# Fitting a minibinder to a SUKH-3 immunity protein

How do you cover exposed aromatic rings without stranding the charged groups around them? That is the chemical problem posed by this site on a SUKH-3 immunity protein from Microlunatus, where tryptophans and phenylalanines lie among arginines and acids.

Target sequence: MVDLEPTAADLADLVVRMTELAWPTTEDERLVLFDQLGLHDVESPRPDENVPGAERRWFASDLSSGLGGTATMFRGEFLGLGLFAYDEPVEDGERARVGYAAVRELVSRRLGPPVEEWGSAAEPACLWHPGPLMIDLYCFQRQRSGIMIGPDHADRSAAYEELASLTDGG

Starting binder, 81 residues: GKIIVYRFSFYGLEADTQEEADELANEKIDAAYESVQEEVDADPNLKLVGPAELKKRVWFDPDTGKWYANVEIEVVTEKEE

The two are predicted to dock like this:
Amino acid sequence: MVDLEPTAADLADLVVRMTELAWPTTEDERLVLFDQLGLHDVESPRPDENVPGAERRWFASDLSSGLGGTATMFRGEFLGLGLFAYDEPVEDGERARVGYAAVRELVSRRLGPPVEEWGSAAEPACLWHPGPLMIDLYCFQRQRSGIMIGPDHADRSAAYEELASLTDGG
Amino acid sequence: GKIIVYRFSFYGLEADTQEEADELANEKIDAAYESVQEEVDADPNLKLVGPAELKKRVWFDPDTGKWYANVEIEVVTEKEE
Repeated sequence: MVDLEPTAADLADLVVRMTELAWPTTEDERLVLFDQLGLHDVESPRPDENVPGAERRWFASDLSSGLGGTATMFRGEFLGLGLFAYDEPVEDGERARVGYAAVRELVSRRLGPPVEEWGSAAEPACLWHPGPLMIDLYCFQRQRSGIMIGPDHADRSAAYEELASLTDGG
Repeated sequence: GKIIVYRFSFYGLEADTQEEADELANEKIDAAYESVQEEVDADPNLKLVGPAELKKRVWFDPDTGKWYANVEIEVVTEKEE
């Protein structure tokens, strides 16, 4: 059996806790949320070279030394974050496949079934829409394998995507 | 060393079928990895460090009758001294 670090249960619990807290708007509020969740920035913000007003920064999690992701601000408002887990430097990684299935089941147990699913059998993806948030879960197997999961504020992300689609994305 | 992140974003990739939209998205993901690998190959002090961050959404729009894909990818490298 594949050894998942962090466990799928711990990862699912972290993500579900994000839906139970007031979603931040400002950078100061985001930092409070991160502190409550055991997350911390590990770099200074990087402006998006193509989308004015957008910036990102890496963060790490106390849950696991290898667990981290990207947090995004847009026009001074917090959009959301993505956690990357179960990575392997191979295609068709077993951790990603097993981790996706486990996390999907555990999150669904708490939030109900996904409202949308897509992708292939090897690279499935799904979406939950708890309140003002969208939580995407992806399994990737191209060149490197892994999963991505994280909440974004639905309306703010739509505004970001509208601007991003009008500018040349890299 | 210094962390250098390469980000690529593609929105509204349009196709007639789900499979074609997925293929368009995958081509962008592959091209992004190839682009970063060229940077790594050209600089002996630069290495691919971390897992890529990937978001790929493929969906059908009943108003247009077309399939669409959005791709967001970050590839993390580190520059050594």

Every structure and every effect on binding here comes from computation rather than experiment. Each mutant is made from, and compared with, the best design so far, called the working design.

## Polar contacts across the site

Problem: How would you characterise the impact of Asp30Asn on the bound state?

Solution: The bound state is predicted to be destabilised. Asp30, on the binder's first helix, forms a salt bridge with target Arg142. The neutral amide offers only a hydrogen bond, which suggests that the charge matters.

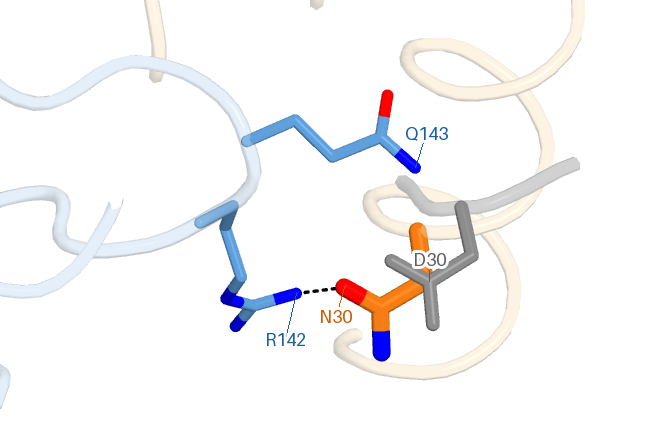
Asp30Asn near target Arg142 and Gln143, with the old side chain gray, the new one orange and target residues blue. In every panel, a dashed line is a polar contact in that particular model; the text follows the consensus of the predictions, so the two can differ.

Problem: After Tyr11Met, Glu53His and Lys56Leu, how well does this binder bind?

Solution: Far less well, the prediction says. Originally, binder Tyr11 rests on target Ala164 and Ser165, Glu53 touches target Met148, and Lys56 pairs with target Glu123. The mutant cannot be placed reliably, so no single mutation can be blamed.

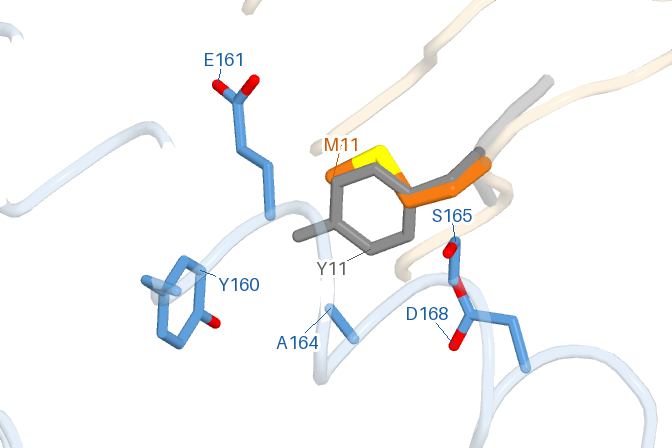
Tyr11Met with target Tyr160, Glu161, Ala164, Ser165 and Asp168.

Problem: In which direction do Ser9Arg and Lys56Asn push binding?

Solution: Sharply downward, as modelled. On the first strand, Arg9 reaches target Asn50. In the loop, Asn56 hydrogen-bonds to target Trp118 and Tyr138 but gives up lysine's contacts with target Glu123 and Phe140. New hydrogen bonds need not mean a better design.

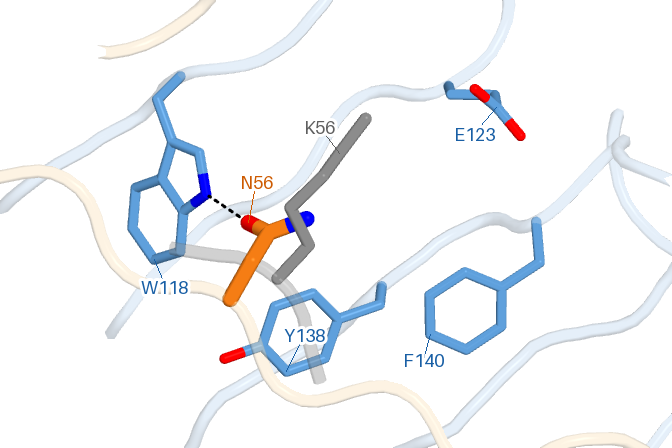
Lys56Asn with target Trp118, Glu123, Tyr138 and Phe140.

Problem: How does the mutant with Gly50Tyr and Glu74Asp fare against the target?

Solution: It is predicted to fare worse. Like glycine, Tyr50 only grazes target Arg144. On the fourth strand, Asp74 keeps the salt bridge to target Arg56 but loses the hydrogen bond to target Thr70, perhaps because it is shorter.

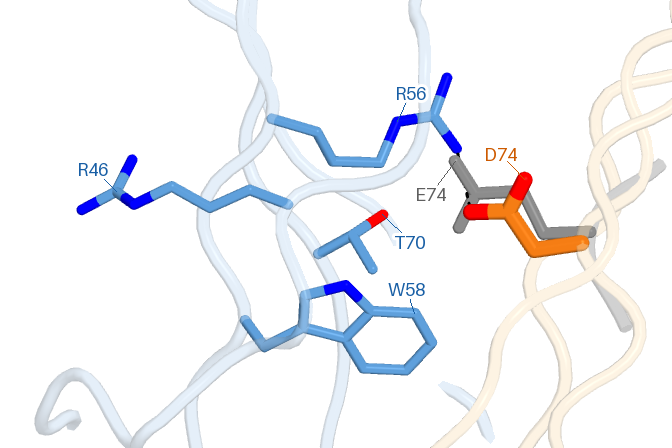
Glu74Asp with target Arg46, Arg56, Trp58 and Thr70.

Problem: Will the target be bound less tightly after Glu74Asn alone?

Solution: Yes, less tightly, by the calculation. Asn74 loses both the salt bridge to target Arg56 and the bond to target Thr70. Binder Glu72 picks up the arginine, apparently without compensating. Position 74 seems to need both charge and reach.

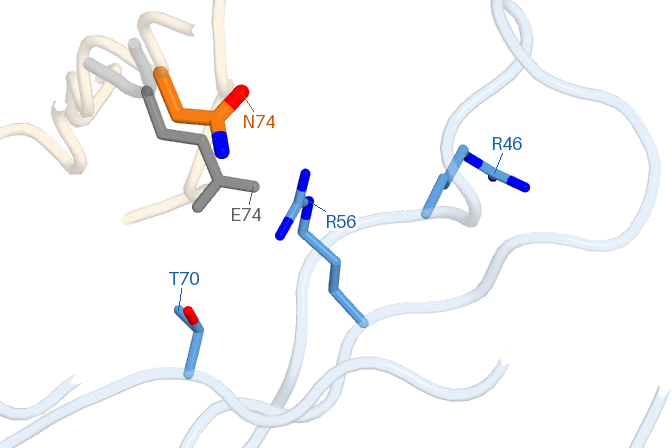
Glu74Asn with target Arg46, Arg56 and Thr70.

## The loop and the strands

Problem: What do Val58Pro and Val75Ile do to the bound state?

Solution: They are predicted to stabilise it. Pro58 lies against target Trp118, as valine does, and neither residue at 75 makes steady contact. Binder Gln18 and Asp22 now join in on Trp118, and Ile3 meets target Trp58, although Lys56 loses its salt bridge. Proline may stiffen the loop usefully, but the two mutations are not tested apart. Both enter the working design.

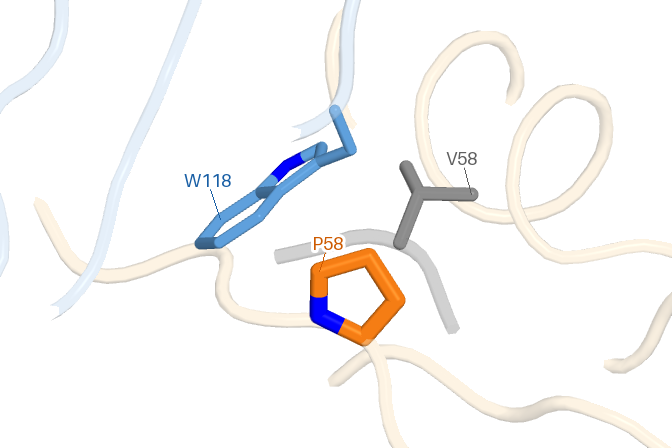
Val58Pro with target Trp118.

Problem: After Leu48Asp and Gly50Asp, how well does this binder bind?

Solution: Probably less well than before, according to the model. On the second strand, Leu48's packing against target Arg144 vanishes, and Asp50 lands near target Asp87, where like charges may repel. A nearby arginine does not guarantee an acid a partner.

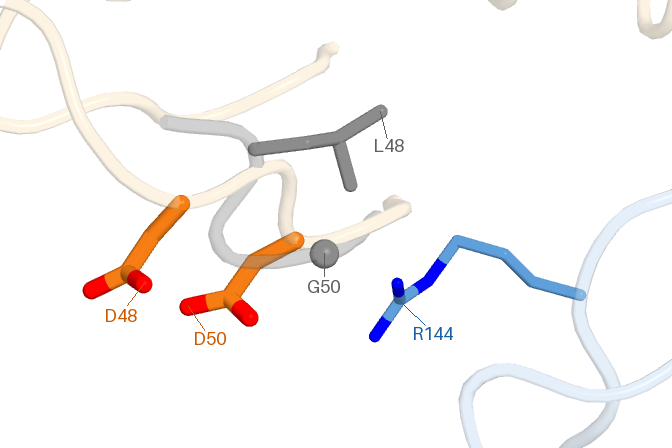
Leu48Asp and Gly50Asp with target Arg144.

Problem: Which way do Arg7Tyr and Val76Thr push binding?

Solution: Far downward, in the prediction. Tyr7 hydrogen-bonds to target Arg56 but forfeits arginine's links to target Asp48 and Tyr160. Thr76, similar to valine in size but more polar, leaves target Trp58, and the binder shifts. Either loss could contribute.

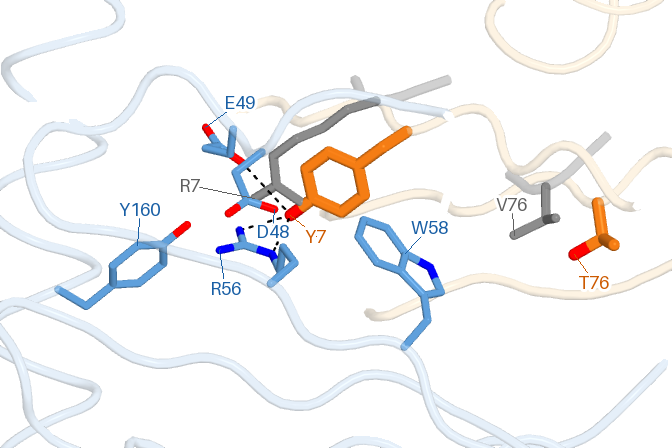
Arg7Tyr and Val76Thr with target Asp48, Glu49, Arg56, Trp58 and Tyr160.

Problem: How does Ser9Thr compare with the working design?

Solution: It is expected to fare about equally. Both side chains merely brush target Asp168, so the added methyl group has little to do. The working design keeps serine.

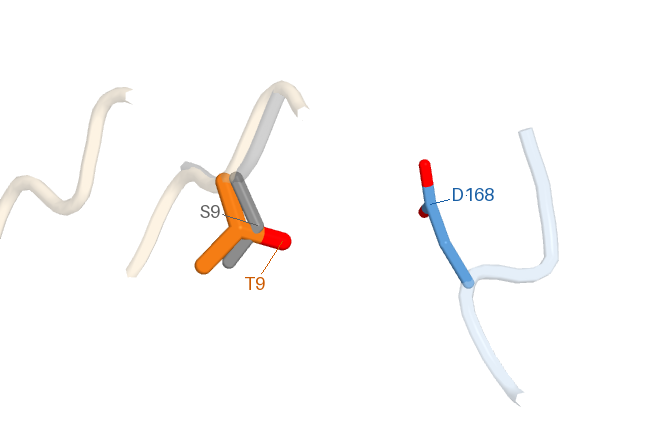
Ser9Thr with target Asp168.

Problem: Will the target be bound less tightly after Ser9Phe, Pro51Phe and Val76Ile?

Solution: Yes, much less tightly, as computed. Phe9 finds target Asn50, and Ile76 still meets target Trp58. However, Pro51 touches target Phe84 and Phe140, whereas Phe51 touches only Phe84, and binder Ala52 loses its backbone pairing with target Thr70. The added bulk may keep the strand from seating.

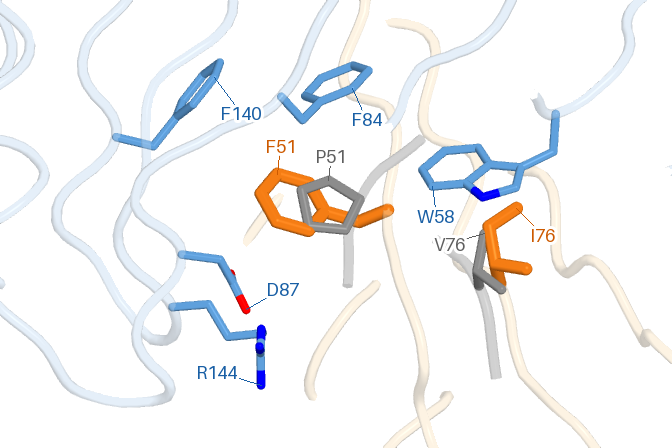
Pro51Phe and Val76Ile with target Trp58, Phe84, Asp87, Phe140 and Arg144.

## The helix and the loop

Problem: How do Asn26Asp, Tyr33Arg and Ala52Ser affect the bound state?

Solution: It is destabilised in the model. Asp26 still touches target Arg142 but puts a negative charge near target Glu123. Arg33 replaces a ring against target Arg144, and Ser52 lacks alanine's backbone bonds to target Thr70. Any of these could be responsible.

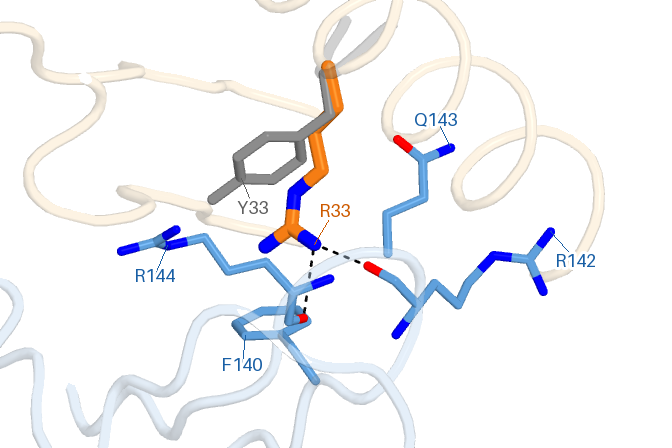
Tyr33Arg with target Phe140, Arg142, Gln143 and Arg144.

Problem: How well does the binder bind after Lys56Pro?

Solution: Less well than before, by prediction. In the working design, Lys56 lies against target Tyr138 and hydrogen-bonds to it through the backbone. Pro56 loses both contacts, plausibly because its ring removes the backbone NH and restricts the loop's shape.

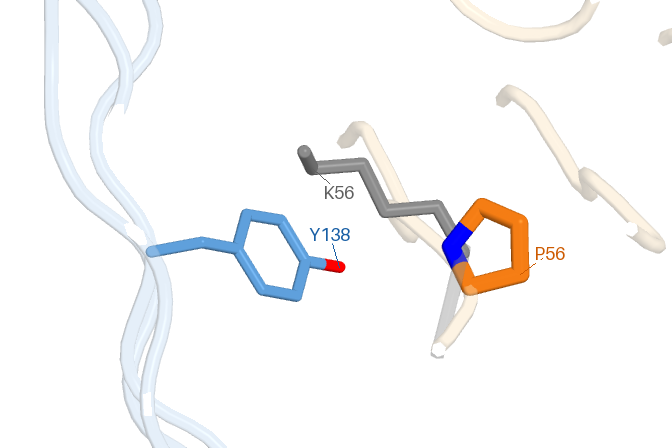
Lys56Pro with target Tyr138.

Problem: In which direction do Gln18His and Glu23Ser move binding?

Solution: Downward, as predicted. His18 stays against target Trp118 but drops glutamine's hydrogen bond to target Glu116. The short, neutral Ser23 cannot replace glutamate's salt bridge with target Arg142. The helix thus gives up two polar anchors together.

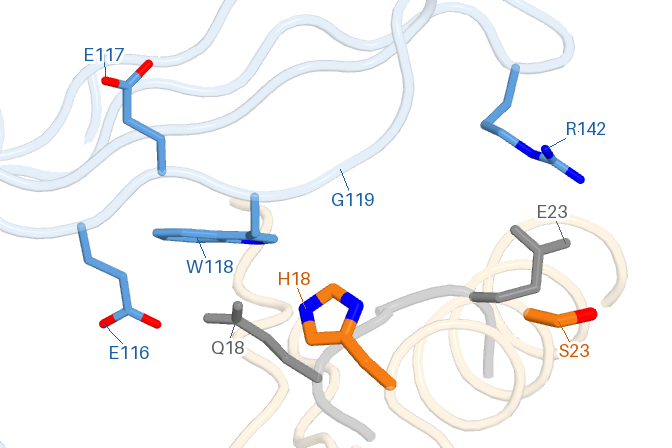
Gln18His and Glu23Ser with target Glu116, Glu117, Trp118, Gly119 and Arg142.

Problem: How does the mutant with Asn26Gln, Lys56Phe and Glu72Tyr fare?

Solution: Far worse, in the calculation. Gln26 hydrogen-bonds to target Arg142, and Phe56 packs against target Trp118 and Tyr138. Yet Tyr72 loses glutamate's hydrogen bond to target Tyr160, and the binder moves. The attractive local packing may come at the expense of the overall fit.

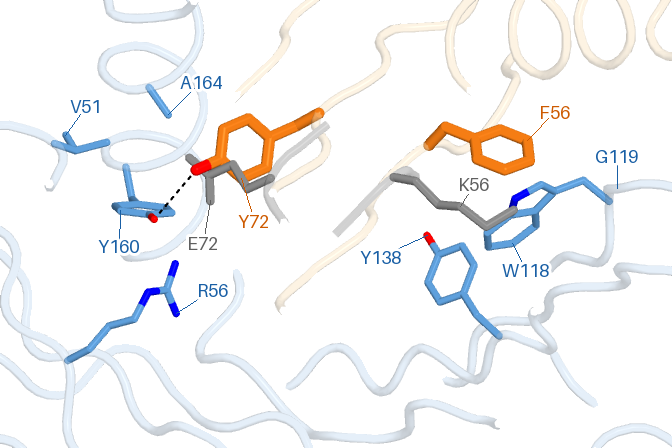
Lys56Phe and Glu72Tyr with target Val51, Arg56, Trp118, Gly119, Tyr138, Tyr160 and Ala164.

Problem: Will the target be held less tightly after Lys56Tyr, Arg57Glu and Glu74Met?

Solution: Yes, far less tightly, the model predicts, and no dependable complex emerges. Binder Arg57 normally lies across target Trp118, Leu127 and Met134 and pairs with target Asp136, which glutamate would probably repel. Met74 also removes the charge that pairs with target Arg46 in the working design. Tyr56's share is unknown.

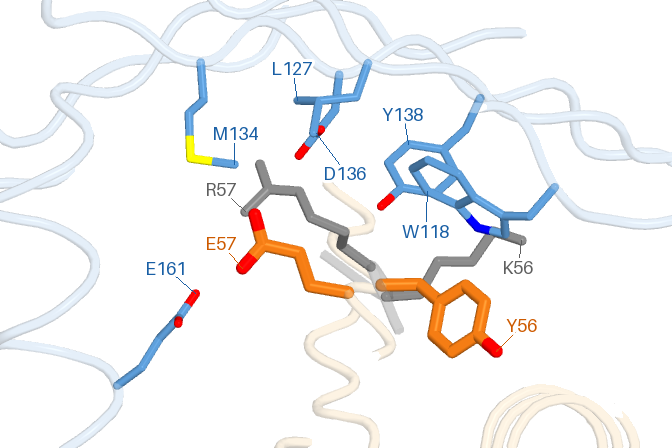
Lys56Tyr and Arg57Glu with target Trp118, Leu127, Met134, Asp136, Tyr138 and Glu161.

## The strands and the neighbouring helix

Problem: How would you describe the impact of Arg7Pro, Tyr33Trp and Glu53His on the bound state?

Solution: The bound state is predicted to be stabilised. Pro7 rests on target Arg46 and removes a positive charge beside target Arg56. His53 trades a salt bridge with that same Arg56 for packing and hydrogen bonding, and also bonds to target Thr70. Trp33's larger ring spans target Gln143 and Arg144. All three enter the working design, sharing the credit. Glu53His also appears in an earlier, much poorer mutant, so judge a mutation with its companions.

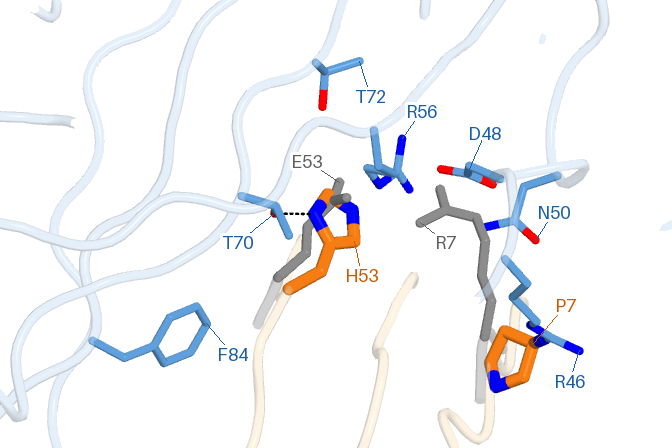
Arg7Pro and Glu53His with target Arg46, Asp48, Asn50, Arg56, Thr70, Thr72 and Phe84.

Problem: After Pro51Ile, how well does this binder bind?

Solution: Probably better than before, as modelled. Ile51 touches target Phe84 and Phe140 just as proline does, so its partners alone do not explain the gain. A branched aliphatic chain may fit the two rings more snugly than proline or phenylalanine. Binder Lys55 also gains a salt bridge to target Asp136. The mutation is kept.

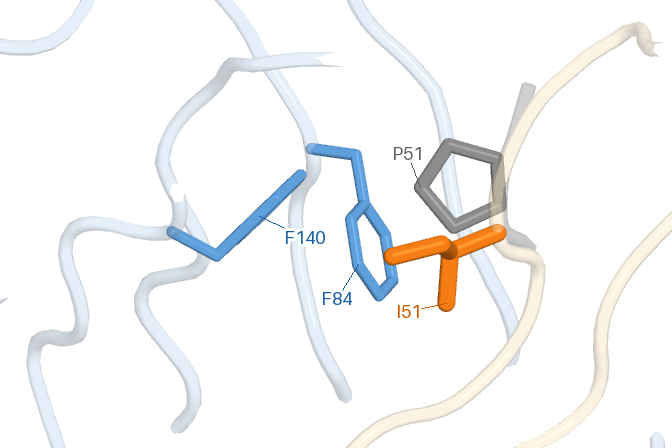
Pro51Ile with target Phe84 and Phe140.

## What the target wants

This last mutant is the best overall, combining Arg7Pro, Tyr33Trp, Pro51Ile, Glu53His, Val58Pro and Val75Ile. It is predicted to bind far better than the start, through a confidently modelled interface.

Final binder: GKIIVYPFSFYGLEADTQEEADELANEKIDAAWESVQEEVDADPNLKLVGIAHLKKRPWFDPDTGKWYANVEIEIVTEKEE

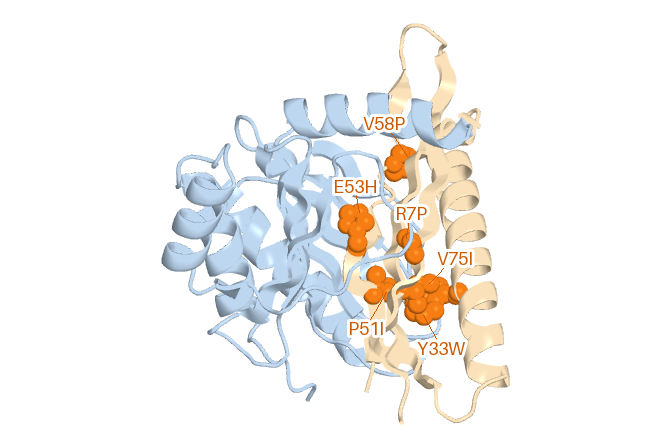
The final complex, with the target pale blue, the binder pale orange and side chains that differ from the start as orange spheres.

The predictions favor covering the target's aromatic rings with moderately sized nonpolar groups: binder Ile51 and Leu54 on Phe84 and Phe140, binder Val5, Ala52 and Val76 on Trp58, and binder Pro58 on Trp118. The binder's own large rings sit elsewhere, Trp33 against target Arg142 and Gln143, and Tyr11 against the target helix at Ala164.

Around these, they favor matched polar partners. The binder offers Asp30 to target Arg142, and Glu72, Glu74 and His53 to target Arg56. Binder Lys55 and Arg57 meet the target's acidic Asp136, while binder Gln18 bonds to target Glu116. Lysine remains the choice at binder position 56, although only proline is tested there alone.

The predictions argue against neutralising binder Asp30 or Glu74 and against proline at 56. More tentatively, since the evidence comes from combined mutations, they disfavor acids near the target's own acids and bulky rings at binder positions 51, 56 and 72.